A nanobody against a bacterial response regulator

The surface covered by the binder was a largely helical patch on a response regulator from Alphaproteobacteria, where leucines and alanines lay among charged side chains, with a loop alongside. All structures and binding effects described here were computed rather than measured, and could be mistaken.

The target sequence was MQKKILIVEDNALNLRLFNDLLAAEGYDTVTSNGEGDIAGLARTTRPDLIVMDMRLAQNDGLETTRRIKRDETTRAIPVIAITGCAMAGDEERIMATGCADYLTKPVTLQGFLSSVRRHMH

The starting nanobody, numbered sequentially rather than by an antibody scheme, was QVKLQQSGGGLVQPGGSLRLSCAASESISGLNIMGWYRQAPGNQRELVATILLPRTERYADSVKGRFTISRDNAKNTVYLQMNNLEPGDTAVYYCNLILWGRALVPTEYWGQGTQVTVSS

The predicted pose of the binder on its target:
Amino acid sequence: MQKKILIVEDNALNLRLFNDLLAAEGYDTVTSNGEGDIAGLARTTRPDLIVMDMRLAQNDGLETTRRIKRDETTRAIPVIAITGCAMAGDEERIMATGCADYLTKPVTLQGFLSSVRRHMH
Amino acid sequence: QVKLQQSGGGLVQPGGSLRLSCAASESISGLNIMGWYRQAPGNQRELVATILLPRTERYADSVKGRFTISRDNAKNTVYLQMNNLEPGDTAVYYCNLILWGRALVPTEYWGQGTQVTVSS
Repeated sequence: MQKKILIVEDNALNLRLFNDLLAAEGYDTVTSNGEGDIAGLARTTRPDLIVMDMRLAQNDGLETTRRIKRDETTRAIPVIAITGCAMAGDEERIMATGCADYLTKPVTLQGFLSSVRRHMH
Repeated sequence: QVKLQQSGGGLVQPGGSLRLSCAASESISGLNIMGWYRQAPGNQRELVATILLPRTERYADSVKGRFTISRDNAKNTVYLQMNNLEPGDTAVYYCNLILWGRALVPTEYWGQGTQVTVSS
């Protein structure tokens, strides 16, 4: 059965890049630009893994992840955080949401795919 | 600055074939997507085909099965093979490069455009 990944990213070109990379690896993908009820989308689509860009224009990626992890129907879904900045304390804040991993930009192809494979069940 | 130099195009009869080429002025390192868009007079520019890696090709529905995108990374060149051309394929075709640098901040580059005319 083909594994499904929900990709949350508000930059249209970055969303396309992540979608193309994961599709090339054989995953089914669902995309979101970060607007609206992302936790609800996770509930309805039931992905096997979520890739979450932590800086979303309309929503806070950390708060969105907290909502996903509080909901009994989605809390088991691993979340890989993508962040553009790795300042002191950022890792602690990101991991405290219950993320399975986090990746700092610039994201390498191998680093991205390795994280996905490592946390895919 | 990356510059995209297009070649190919021209006038062809319905059912004919053309191959478009687009060469980048320098070696492209890092994550990138290359592709082709087209614009007929009075219309918006529309996607024709894109490629990130082998087997990641995307095509507009109107060209599936007729057009093939490919790239030669050693030559920093993307190609569009256009078969079974129809008058509706008449347009200016633009090469596109989306390049991600150190951060995930994309930069777009466009070629100069190449006219393709399929006689009616």

At the outset, the binder's CDR3 lay against target Leu13, Asn14 and Leu17, while CDR2 reached Asp20, Leu21 and Ala24. Each variant was made from the best design so far, the incumbent, and compared with it.

Within the binder, L52G+P106Y decreased the predicted affinity. In CDR2, Leu52 had rested on target Leu17, Asp20 and Leu21, and in CDR3, Pro106 had touched target Asn11 and Leu13. The variant could not be placed reliably, so its contacts were unknown. Lost nonpolar surface or a less constrained loop could have been responsible.

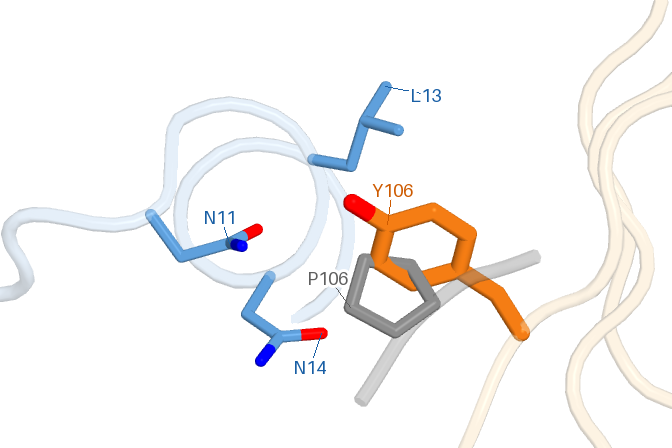
P106Y is shown near target Asn11, Leu13 and Asn14, with the old side chain gray, the new one orange and target residues blue. Here and below, any dashes link polar atoms that lie close in one sampled model; the text goes by what most predictions agree on, which may be fewer bonds.

The T56S+L104T+P106Q variant was predicted to underperform the incumbent. Thr56 in CDR2 had met target Ala24, while Leu104 in CDR3 had contacted target Phe18 and Lys105 and hydrogen-bonded to Asn14 through its backbone. No dependable pose emerged, though the more polar replacements plausibly suited these contacts less well.

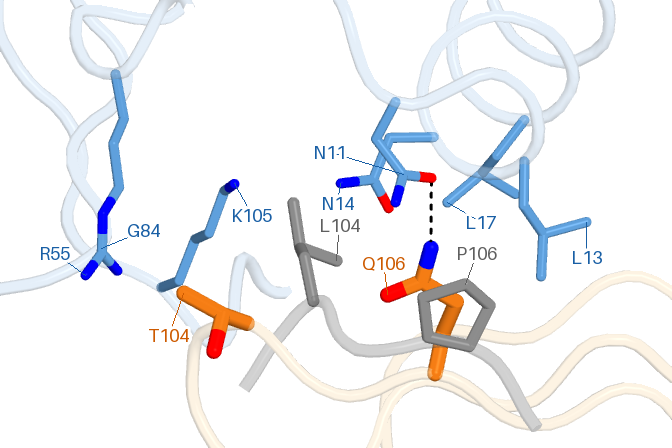
P106Q and L104T are shown near target Asn11, Leu13, Asn14 and Lys105.

Modeling suggested that I98L+A103L, both in CDR3, tightened binding. Leu98 kept the isoleucine's contact with target Leu13 and added Leu17. Ala103 had only grazed the target's Pro106, whereas Leu103 settled against it and Thr108. The pose shifted: binder Asn96 hydrogen-bonded to target Arg16, Trp100 reached target Leu21, and Arg102 paired backbones with target Leu109. Binder Thr50 lost Arg16, and Leu52 lost Leu17. Fuller nonpolar coverage may explain the gain, although neither change was tested alone. This variant became the incumbent.

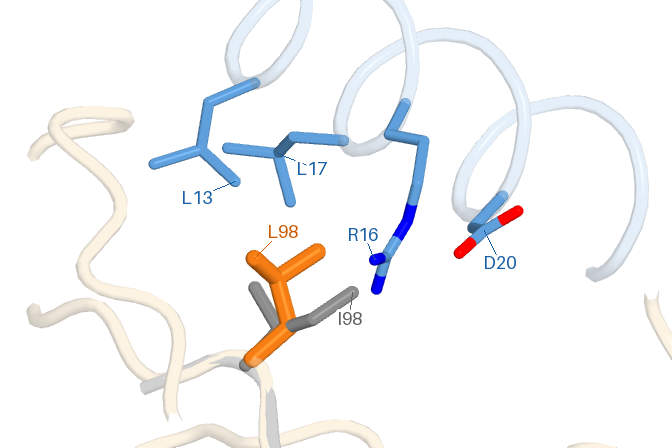
I98L is shown near target Leu13, Arg16, Leu17 and Asp20, with the old binder laid onto the new pose.

The P106E change sharply decreased the predicted affinity and left no credible pose. The binder's Pro106 had by then been lying against target Leu13 and Leu17. Glutamate probably matched these leucines poorly, and it also lacked the ring with which proline restrains a backbone.

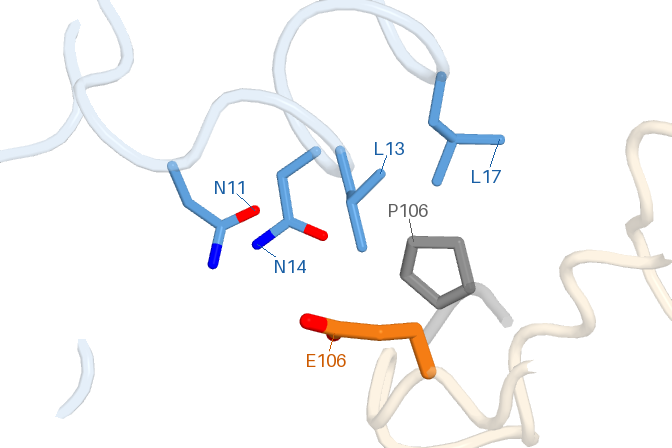
P106E is shown near target Asn11, Leu13, Asn14 and Leu17.

The T56L+P106S variant fell far short of the incumbent in the predictions. It replaced the binder's threonine beside target Ala24 and its proline against target Leu13 and Leu17, and its binding mode was unresolved. With a small neutral residue also faring badly at position 106, charge seemed unlikely to be the whole story, though T56L may have contributed.

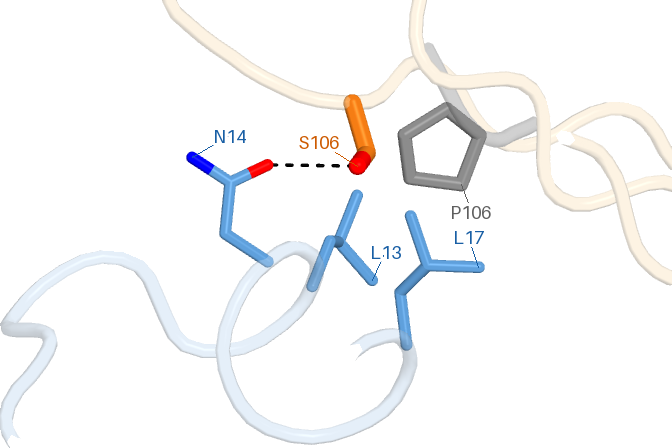
P106S is shown near target Leu13, Asn14 and Leu17.

The modeled complex indicated that E108D, in CDR3, tightened binding. Like the glutamate, Asp108 touched target Leu13 and formed a salt bridge with target Arg16. The binder's Pro106 gained contact with target Asn14, while framework Tyr37 lost a hydrogen bond to Arg16. The contacts offered no clear explanation, but a shorter acid may hold the same bridge with less freedom to give up. The change was carried forward.

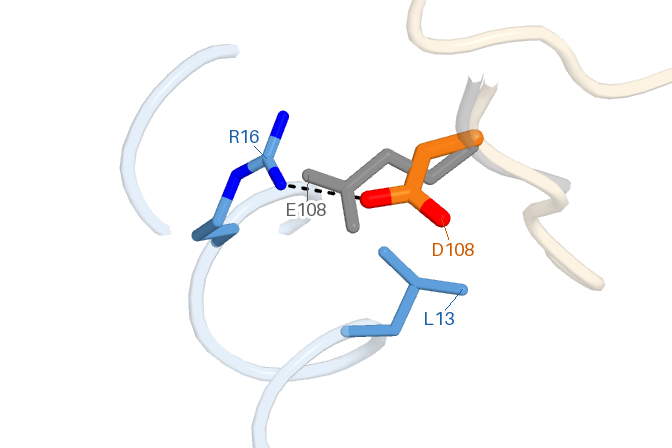
E108D is shown near target Leu13 and Arg16.

Within CDR3, N96W+W100M+D108I greatly lowered the predicted affinity. Trp96 merely brushed target Arg16, to which the asparagine had hydrogen-bonded, and Ile108 kept target Leu13 but could not form the salt bridge. In a different pose, Met100 retained target Leu17 but exchanged Leu21 for Asn14, Phe18, Lys105 and Val107. Depriving Arg16 of these polar partners was a likely cost, inseparable here from the loss of Trp100.

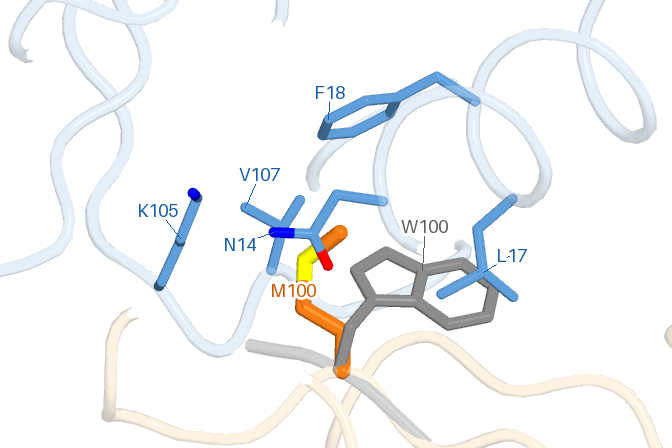
W100M is shown near target Asn14, Leu17, Phe18, Lys105 and Val107, with the old binder laid onto the new pose.

The R58Q+L104F+D108L variant was predicted to perform far below the incumbent, and no trustworthy pose was found. Arg58 in CDR2 had touched target Ala23 and paired with Asp20, and Asp108 had paired with target Arg16. Leu104 had nestled among target Leu17, Phe18, Leu21, Val107, Thr108, Leu109 and Phe112. Either the removal of salt bridges or a rigid ring in that crowded site could have been costly.

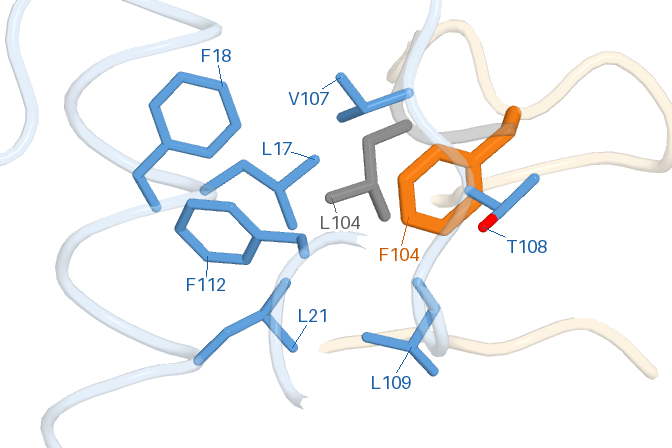
L104F is shown near target Leu17, Phe18, Leu21, Val107, Leu109 and Phe112, with the variant laid onto the earlier design's pose.

Modeling suggested that L52F+E57P+L99K strengthened binding. Leu52 had been left only skimming target Ala24, whereas Phe52 lay against both Ala24 and Leu21. Positions 57 in CDR2 and 99 in CDR3 made no lasting target contact before or after. Binder Arg55 gained target Ala24 and a salt bridge to Glu25, and Val105 met the target's Pro106, while Leu104 lost target Phe18. The larger ring plausibly filled a nonpolar gap, but indirect effects of the other changes could not be excluded. This variant became the incumbent.

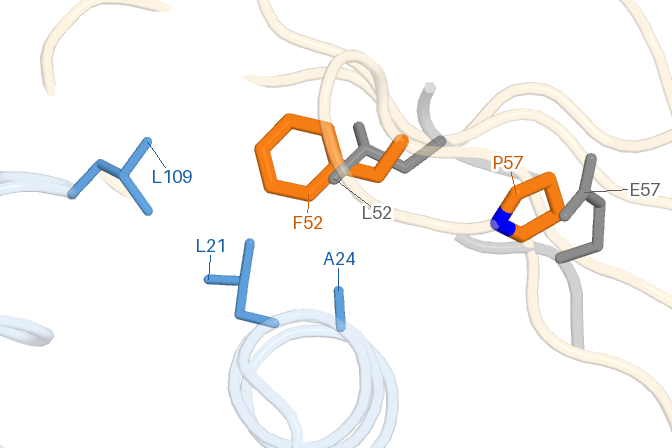
L52F and E57P are shown with target Leu21, Ala24 and Leu109.

In CDR2, P54V+T56S reduced the predicted affinity. Neither original residue had consistently touched the target by this stage. Val54 also stayed clear, Ser56 grazed target Ala24, and binder Val105 lost the target's Pro106. These small differences did not readily account for the decline.

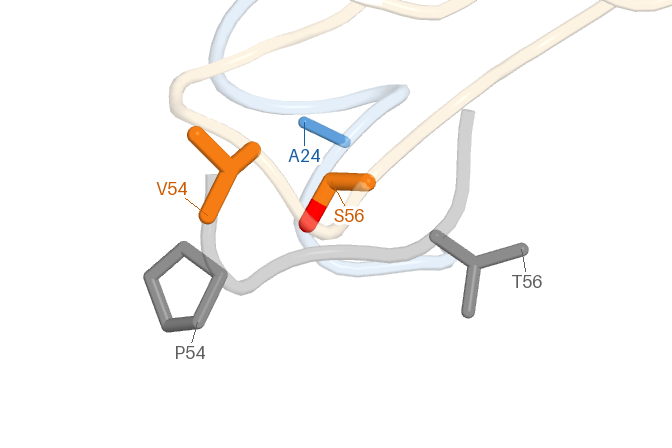
T56S and P54V are shown with target Ala24.

The R55K+L98V+P106M variant was predicted to trail the incumbent by a wide margin, with no reliable pose. Arg55 had engaged target Ala24 and Glu25, and binder Leu98 and Pro106 had both covered target Leu13 and Leu17. Lysine kept the charge, and valine and methionine were still nonpolar, which suggested that shape and reach mattered as well as chemical class.

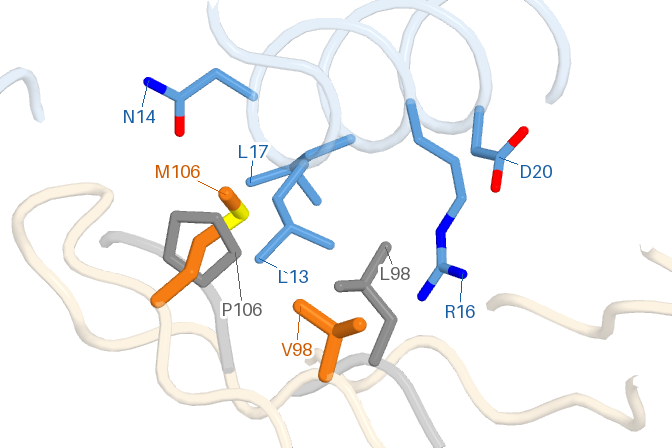
P106M and L98V are shown near target Leu13, Asn14, Arg16, Leu17 and Asp20.

The model indicated that T107E left binding essentially unchanged. In CDR3, Thr107 had only brushed target Leu13, and Glu107 made no persistent contact. Lying at the margin of the interface probably let this position accept the charge that its neighbor, 106, had not. The incumbent was retained.

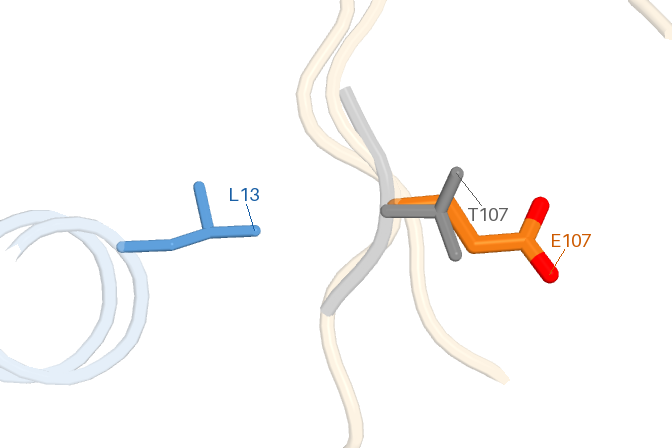
T107E is shown with target Leu13.

Within the binder, R55W+L98I+L104F markedly decreased the predicted affinity. Trp55 spread over target Leu21, Ala24 and Leu109, but the salt bridge to Glu25 became a hydrogen bond. Ile98 kept target Leu13 and lost Leu17. Phe104 contacted target Asn14, Leu17, Phe18 and Pro106, giving up the leucine's hold on Leu21, Leu109 and Phe112 and its backbone bond to Val107. As the pose shifted, binder Leu31 and Phe52 reached target Leu17, but Asn96 lost target Arg16 and Trp100 lost Leu21. The new contacts apparently did not repay those surrendered.

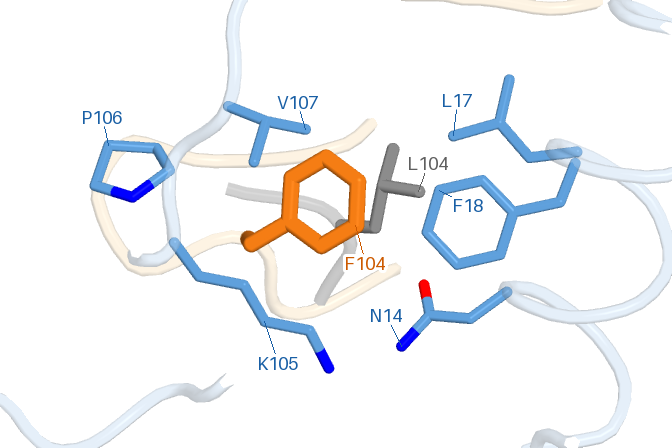
L104F is shown near target Asn14, Leu17, Phe18, Lys105 and Pro106, with the old binder laid onto the new pose.

The N96W+R102Y variant did far worse than the incumbent in the predictions and could not be positioned with confidence. Asn96 had hydrogen-bonded to target Arg16, while Arg102, also in CDR3, had lightly touched target Val107, Thr108 and Leu109. Both variants carrying Trp96 fared poorly, hinting that a bulky ring was ill suited beside Arg16, though it was never tested alone.

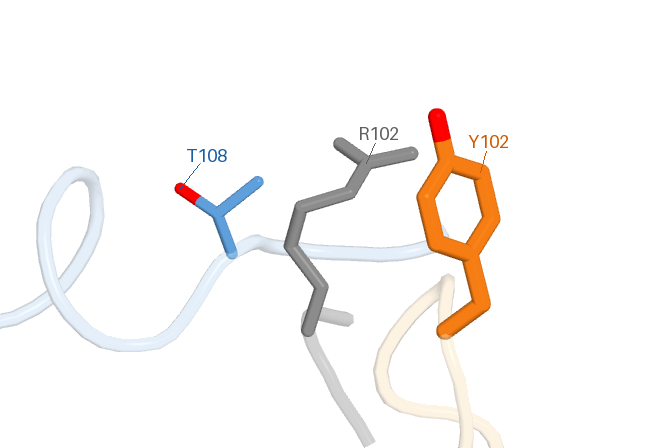
R102Y is shown near target Thr108.

The modeled complex suggested that P54V+W100F made little difference to binding. Position 54 remained out of contact, while Phe100 preserved the tryptophan's packing against target Leu17 and Leu21 and added Leu109. Binder Leu31 and Arg102 also engaged Leu109, and Leu104 regained target Phe18, while Val105 lost the target's Pro106. A smaller aromatic ring seemed adequate here, but the added contacts brought no net gain, and the incumbent stood.

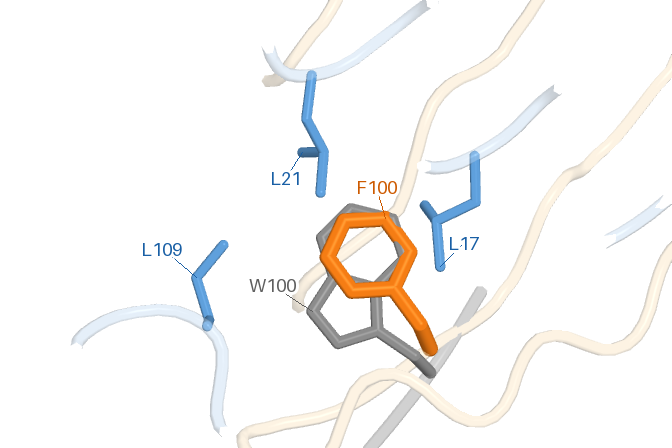
W100F is shown near target Leu17, Leu21 and Leu109.

The best design overall carried L52F+E57P+I98L+L99K+A103L+E108D. It was predicted to bind far better than the starting nanobody, with moderate confidence in the modeled interface.

Its sequence was QVKLQQSGGGLVQPGGSLRLSCAASESISGLNIMGWYRQAPGNQRELVATIFLPRTPRYADSVKGRFTISRDNAKNTVYLQMNNLEPGDTAVYYCNLLKWGRLLVPTDYWGQGTQVTVSS

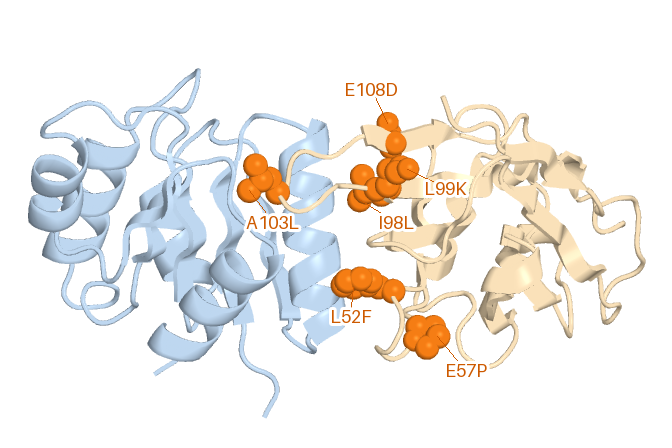
The whole final complex is shown with the target pale blue, the binder pale orange and the side chains that differ from the start as orange spheres.

For this target, the predictions favored close nonpolar packing flanked by matched charges. Binder Leu98 and Pro106 covered target Leu13 and Leu17, and an aromatic residue at 100 spanned Leu17 and Leu21. Leu104 fitted between the target's helices and loop, Leu103 lay on that loop, and Phe52 covered target Leu21 and Ala24. Target Arg16 was best served by a short acid at binder position 108, with hydrogen bonds from Asn96 and, in the final model, Tyr37 again. Target Glu25 paired with binder Arg55.

The predictions disfavored replacing the binder's Pro106, most clearly with glutamate. On the weaker evidence of combined changes, they also argued against tryptophan at 96, phenylalanine at 104, beta-branched residues at 98 and loss of the charge at 55 or 108.